# A nanobody against a Clostridium tetratricopeptide repeat protein

The surface this nanobody covers is mostly helical, with hydrophobic and aromatic side chains beside a short acidic stretch. It belongs to a tetratricopeptide repeat protein from Clostridium. All structures here are predicted, and every verdict on binding is computed from them rather than measured.

Target: MLYKFSVTAKVLLEKTLNKSNINHLDDDIIFLLASSYEANGSKTKATENYDKYILNYNEGSYIQEAYYRAALLYKDININKGKEYANKIIINYPNSIYNNNYVKEIMKL

Starting nanobody: EVQLVESGGGLVQAGGSLRLSCVASGITIGNRLMAWYRQPPGNERDWVATILRRHILYADSVKGRFTVSRDNAKNTLYLQMNSLEPEDTATYYCWDLFIDIWGQGTLVTVSS

In silico complex, binder last:
């Protein structure tokens, strides 16, 4: 689990929200918000921000990680969406370290 | 096998400077989300700084004194520490979010 990341994410989330200007949220910050919400236990806000990243930055530097984390989160929330994101990894990134047993098991559910 | 190896720690006088290195192997650090943490003796790990593709965030206690950078040709993350104080004494760790691994740490001791 993301316990070590959770401590970082709480501090980073507070710093990001306190320093963020509503006028400039780039792809890196959207990813950081998503991963920070996830580590802080806020699954709904995490998936909202992973979805935003995926929809707007499908060629972004963190897209494979976004698909992966979102697929794992959606497994217990909306399995069809979890499968959709897992399939993106399998089809578009077959040689990725994220094309692993966790992703393949989602497709079998 | 992926490893992160920290180095560059040692004993330094207050007001001095050190540069820590974190060399990655088995993975290319590129634009990855990475961080520096430190653990003072007898205390919890404390966040120092985080680097993303286009942003670097610092803890308030180190802002203006510490600088994070990376050299992709050497697959290395750096922490430049200036104006060191005894409260900066800690074991320093680098960390990679995407694979959730830590280095073994490098000890920095700042004498007054």

Numbering is sequential along each chain, without an antibody scheme. At the start, the binder's CDR2 faces the target's acidic D26, D27 and D28, CDR1 and CDR3 meet its F31 and Y62, and framework residues lie along its first helix. Every swap is in the binder, and each mutant is built on and compared with the best design so far.

## R53M and H55K

In CDR2, R53 forms salt bridges with target D27 and D28 and hydrogen-bonds to S61 and Y62. H55 hydrogen-bonds to target D26 and rests against D28 and I29. Against the target, the two swaps make for a far worse predicted binder. No reliable pose emerges. Methionine cannot form salt bridges, a plausible cause, though H55K may share the blame.

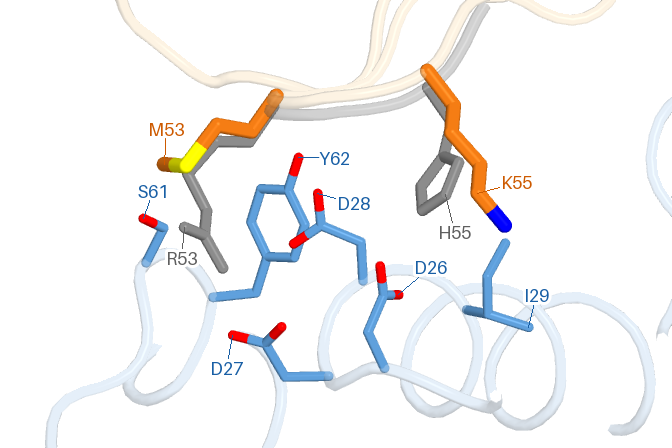
R53M and H55K on the earlier pose near target D26, D27 and D28, with old side chains gray, new ones orange and target residues blue. Only one of the repeated predictions is pictured each time, with dashes for its possible hydrogen bonds; a bond that most other predictions lack is treated as absent in the text.

## F98K

F98 in CDR3 lies against target F31, Y62 and E65. Once F98K is introduced, the binder is predicted to become much weaker. The model cannot place it convincingly. Despite the nearby glutamate, a charged lysine probably suits these aromatic surroundings poorly.

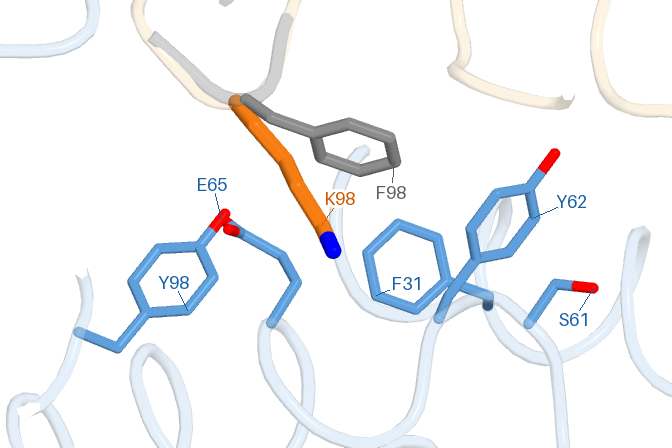
F98K on the earlier pose, with target F31, Y62 and E65.

## R53G and L57S

R53 pairs with target D27 and D28, while L57, also in CDR2, only grazes target L12, T16 and L32. Engineered into the best design so far, these swaps sharply loosen predicted binding. The pose becomes uncertain. Losing the arginine is again the likeliest cause, although it is not tested alone.

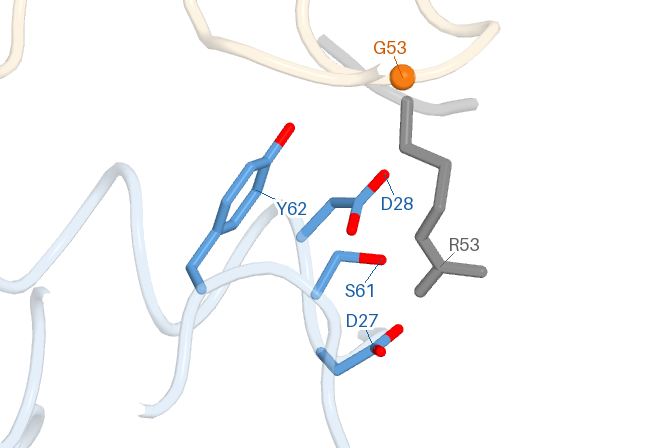
R53G on the earlier pose, with target D27, D28, S61 and Y62.

## L52H and F98W

L52 in CDR2 sits against target D28 and L32, and F98 against target F31, Y62 and E65. In this mutant, predicted recognition of the target is far poorer. No dependable complex forms. Both swaps add bulky rings, so crowding at either site is possible.

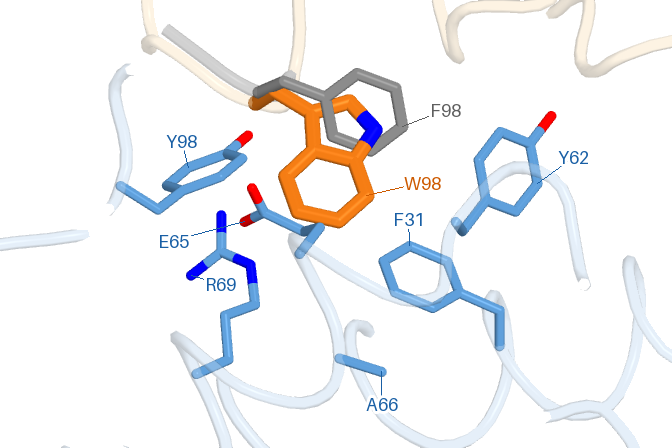
F98W on the earlier pose, with target F31, Y62, E65 and R69.

## L52Y and F98Y

The same two residues, contacting target D28 and L32 and the patch around F31, now become tyrosines. The pair makes for a much worse predicted binder. There is no trustworthy pose, leaving open whether the ring at 52 or the added hydroxyl at 98 matters more.

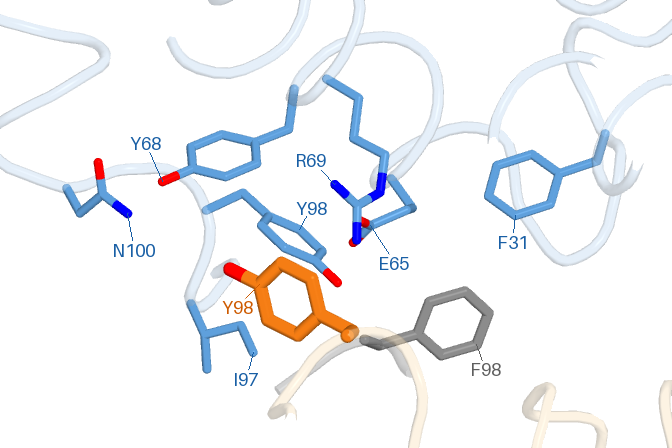
F98Y on the earlier pose, with target F31, E65, R69 and Y98.

## T50L

T50 in CDR2 makes only faint contact with target L12. Once T50L is introduced, the binder is expected to be far weaker. Its placement is unresolved. So slight a contact does not explain the loss; leucine may need more room than the site allows.

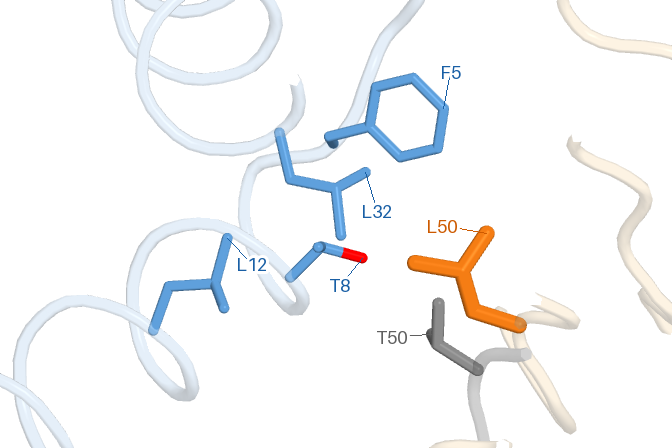
T50L, with target F5, T8, L12 and L32.

## T50S and R54G

T50 brushes target L12, whereas R54 in CDR2 forms salt bridges with target D26, D27 and D28. Together the swaps greatly loosen modelled binding. No clear pose remains. Removing a positive charge from this acidic loop seems the larger disruption, but the serine's share is unknown.

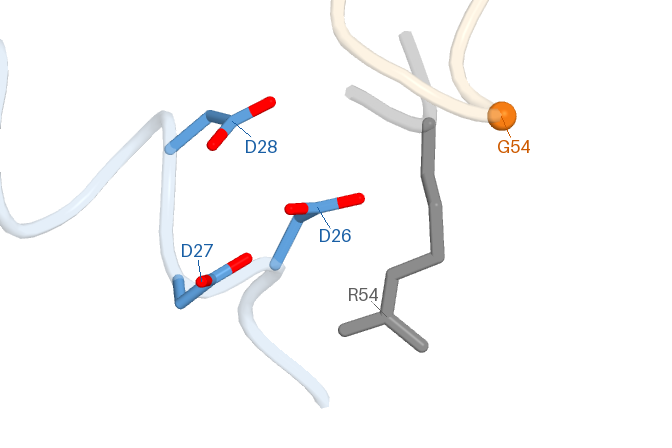
R54G, with target D26, D27 and D28.

## L52Y

Here L52, which contacts target D28 and L32, changes alone. In the L52Y mutant, computed recognition is far poorer. The binder finds no settled position. This swap could by itself account for the double-tyrosine result, probably because a ring is too large here.

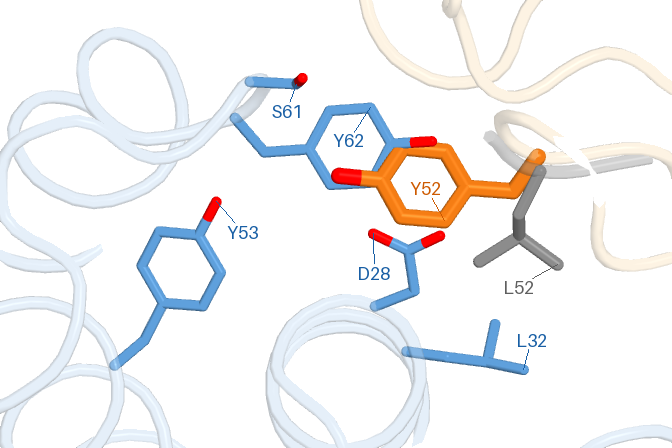
L52Y on the earlier pose, with target D28, L32 and Y62.

## N31S and L97Q

N31 in CDR1 makes a backbone hydrogen bond with target Y62, and L97 in CDR3 leans on target F5. Against the target, these swaps make for a better predicted binder, and both carry forward.

S31 keeps the bond to Y62. Q97 lies against target S35 and hydrogen-bonds to its backbone, which leucine's side chain cannot do. The binder's R32 also gains a salt bridge with target E65 and a hydrogen bond to Y98, while its R53 loses a backbone bond to D28. The new polar contacts probably help, though neither swap is isolated.

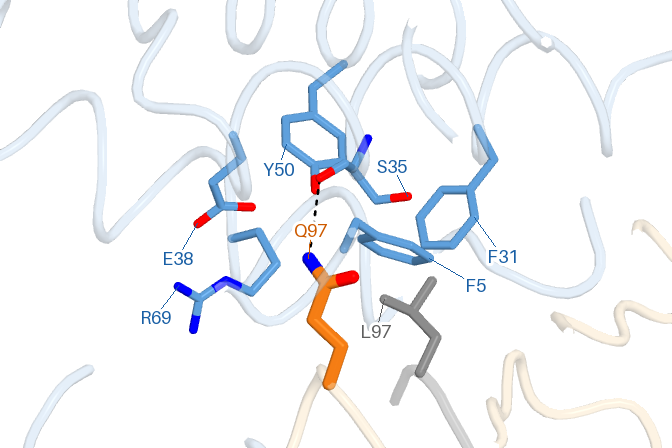
L97Q, with target F5, F31, S35 and Y50.

## T50Y

T50 now just reaches target L32. Once T50Y is introduced, the binder is predicted to be much weaker. It has no credible pose. As with leucine, the likely trouble is extra bulk.

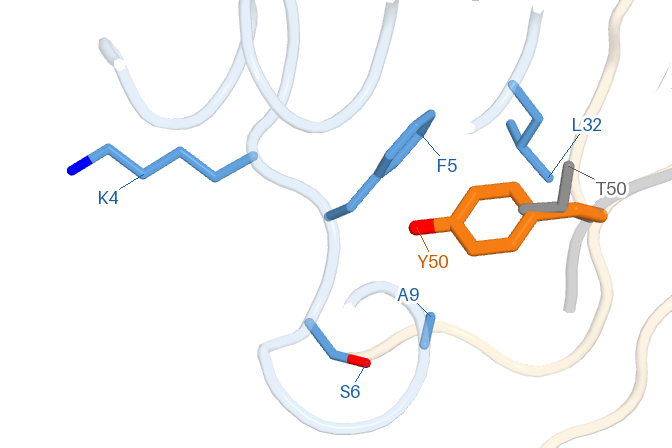
T50Y, with target F5, A9 and L32.

## L52T and I56T

L52 contacts target D28, L32 and Y62, while I56 in CDR2 has no lasting target contact. Engineered into the best design so far, the swaps tighten predicted binding, and both are kept.

T52 hydrogen-bonds to target D28, and T56 still makes no steady contact. The binder's R53 recovers its backbone bond to D28, and its I99 meets target Y98. A small hydroxyl-bearing residue plausibly suits the aspartate better than leucine does, though T56 could contribute indirectly.

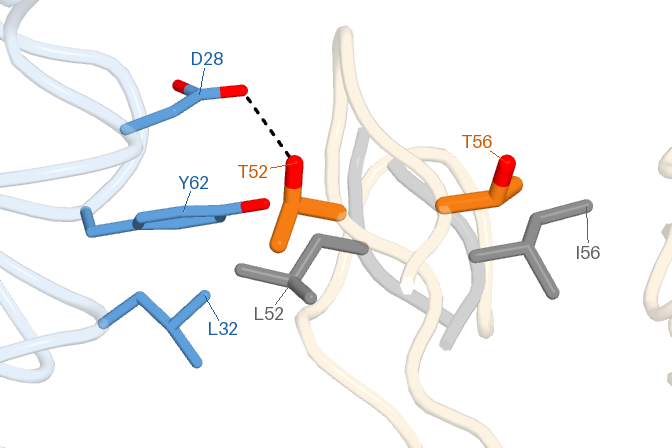
L52T and I56T, with target D28, L32 and Y62.

## T52L and I99T

T52 hydrogen-bonds to target D28, and I99 in CDR3 rests on target Y98. In this mutant, predicted recognition is far poorer. L52 touches D28 and Y62 without the hydrogen bond, and T99 loses steady contact. The pose shifts, and the binder's R32 loses its bonds to target E65 and Y98. New contacts elsewhere, including a salt bridge from binder D100 to target K4, apparently cannot compensate.

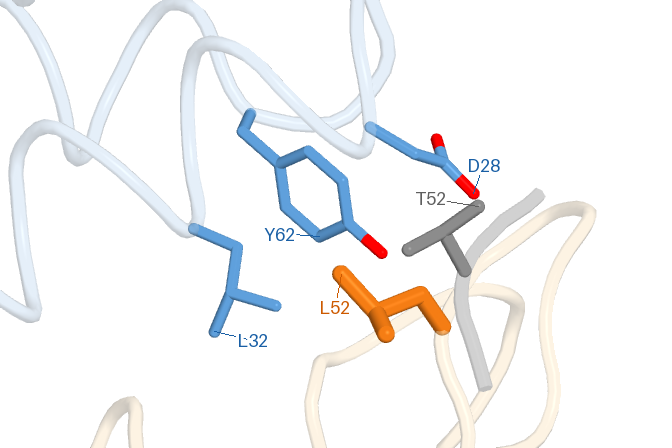
T52L, with target D28, L32 and Y62.

## F98A

F98 now touches target F31, E65 and Y98 and makes a backbone hydrogen bond with R69. Against the target, F98A makes for a better predicted binder and joins the best design so far.

A98 keeps all these contacts except F31. The pose shifts: the binder's Q97 trades its hydrogen bond with target S35 for one with Y50 and settles against F31, while its W47 moves from target L12 to F5. Binder R54 loses its salt bridge with D28. A small, uncharged residue probably lets CDR3 seat better, which lysine would not allow.

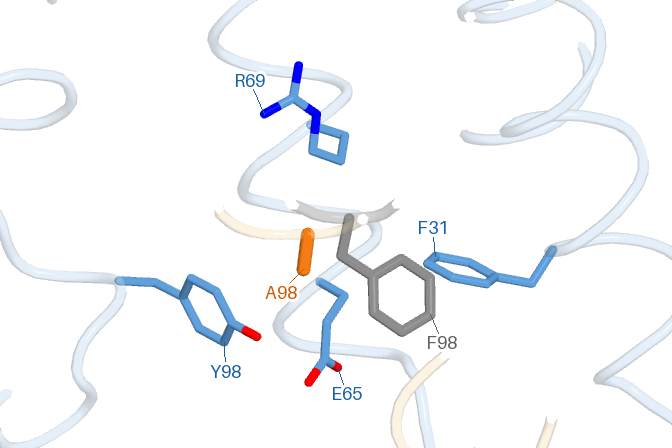
F98A, with target F31, E65, R69 and Y98.

## R32W and I99M

R32 in CDR1 forms a salt bridge with target E65 and a hydrogen bond with Y98, the ring that I99 rests on. With both swaps, the binder is expected to become far weaker. W32 merely skims target Y62, whereas M99 contacts target I97 and Y98. The lost arginine bonds are therefore the likelier cause.

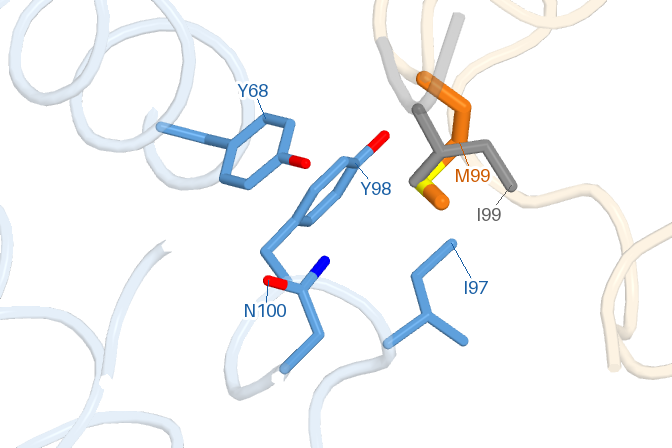
I99M, with target Y68, I97 and Y98.

## R32Y

This time R32, the partner of target E65 and Y98, changes alone. Engineered into the best design so far, R32Y greatly loosens predicted binding. No convincing pose results. Tyrosine can donate a hydrogen bond but lacks a positive charge, suggesting that the salt bridge matters.

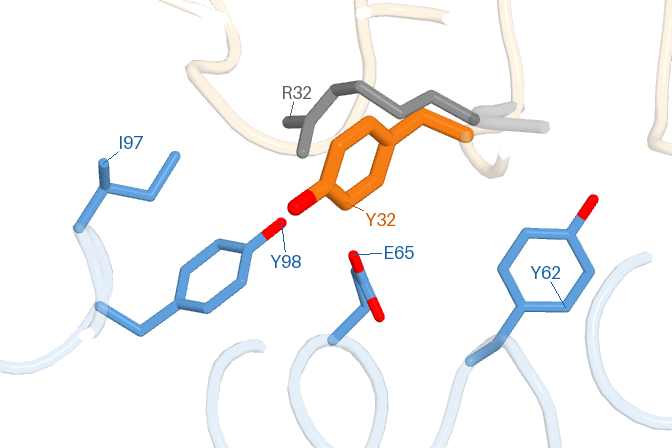
R32Y on the earlier pose, with target Y62, E65 and Y98.

## I27S and S31H

In CDR1, I27 lightly touches target I97, and S31 makes the backbone bond with target Y62. In this mutant, modelled recognition is poorer. S27 lies against I97 and H31 keeps the bond, but the binder's R32 loses both its links and its Q97 leaves target F31. Either swap may reshape CDR1 enough to displace the arginine.

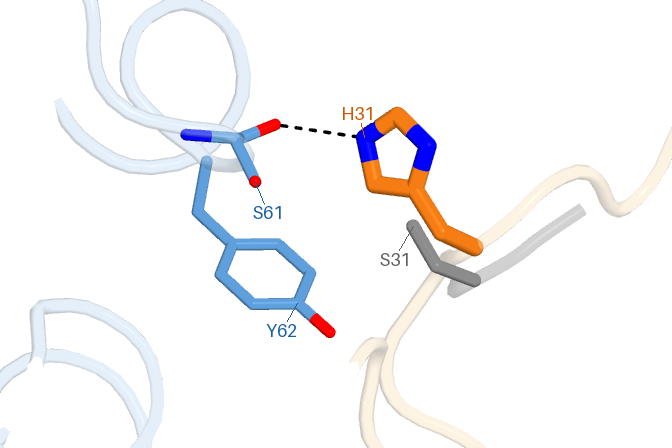
S31H, with target S61 and Y62.

## R32G and L57D

R32 holds target E65 and Y98, and L57 now rests on target L32. The two swaps make for a far worse predicted binder. The complex cannot be modelled with confidence. Glycine removes the salt bridge and aspartate puts a charge beside a leucine, so either could be responsible.

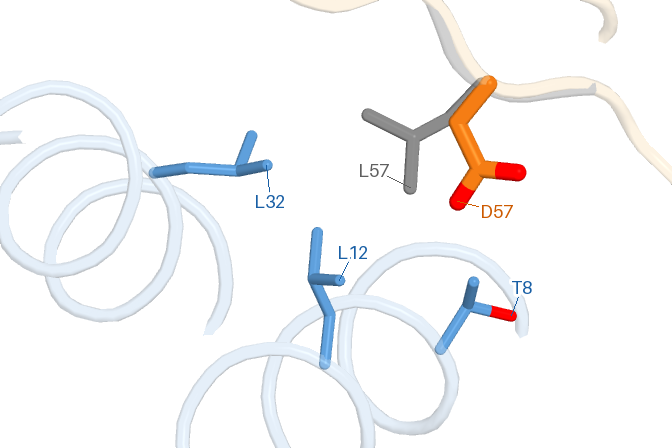
L57D on the earlier pose, with target T8, L12 and L32.

## S31T and I99L

S31 bonds to target Y62 through the backbone, and I99 contacts target Y98. Once these swaps are introduced, the binder is predicted to become tighter, and both carry forward. T31 and L99 keep the same partners, so the contacts do not explain the gain. A subtly better fit is possible.

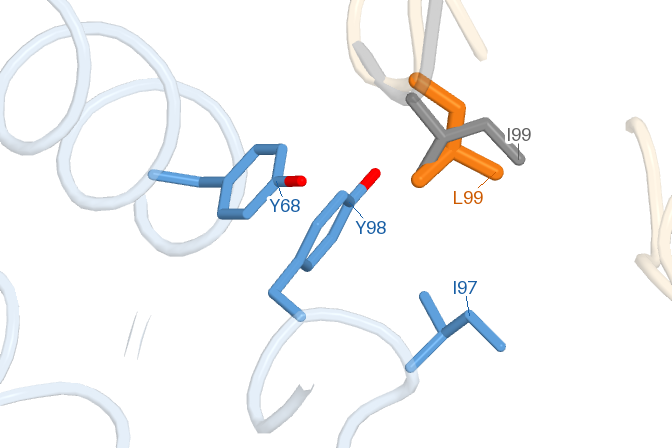
I99L, with target Y68, I97 and Y98.

## Q97L and L99G

Q97 lies against target F31 and S35 and hydrogen-bonds to Y50, while L99 covers target Y98. Engineered into the best design so far, the swaps sharply loosen computed binding. No reliable pose survives. Losing a hydrogen bond and a hydrophobic contact together probably unseats CDR3.

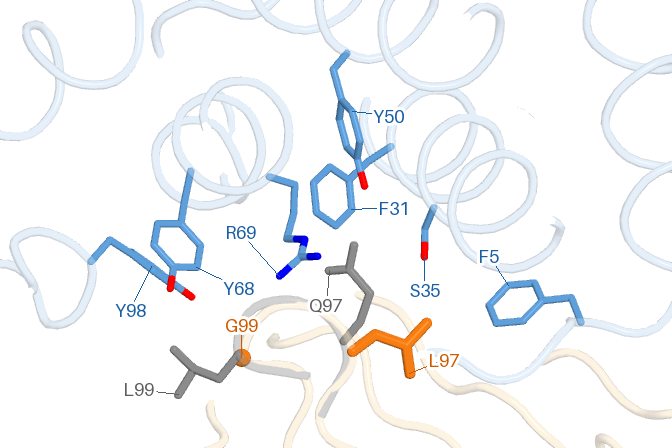
Q97L and L99G, with target F31, S35, Y50 and Y98.

## What the target wants

The best design overall carries N31T, L52T, I56T, L97Q, F98A and I99L. It has a confidently modelled interface and is predicted to bind far better than the start.

Final nanobody: EVQLVESGGGLVQAGGSLRLSCVASGITIGTRLMAWYRQPPGNERDWVATITRRHTLYADSVKGRFTVSRDNAKNTLYLQMNSLEPEDTATYYCWDQALDIWGQGTLVTVSS

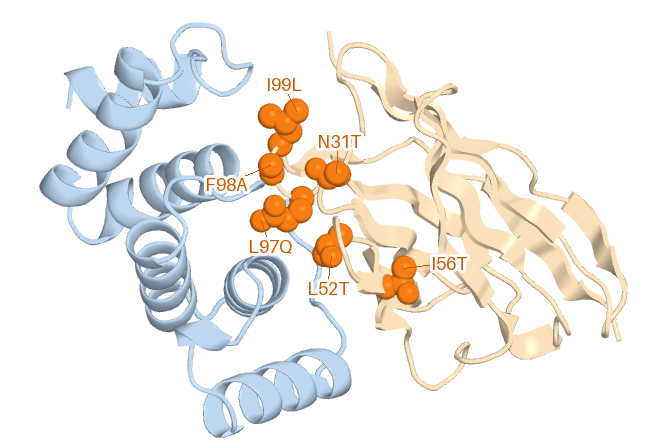
The whole final complex, with the target pale blue, the binder pale orange and side chains that differ from the start as orange spheres.

The predictions favor positive charge facing the target's acidic residues: binder R53 and R54 at the D26 to D28 stretch, and R32 at E65. Beside them, binder H55 hydrogen-bonds to target D26, and a small polar T52 to D28. Binder position 31 bonds to target Y62 through the backbone, with threonine in the best design.

In CDR3, they favor glutamine at 97 to reach target Y50, alanine at 98, and leucine at 99 against target Y98. Binder L33 and L57 cover target L32, while framework Y37, R45, W47 and W102 meet the target's N-terminal segment, though of these only L57 is ever varied.

The predictions argue against replacing the arginines at 32, 53 and 54, enlarging position 50, placing a ring at 52 or putting lysine at 98. Of these, only R32Y, T50L, T50Y, L52Y and F98K are tested alone; the rest is inferred from paired swaps.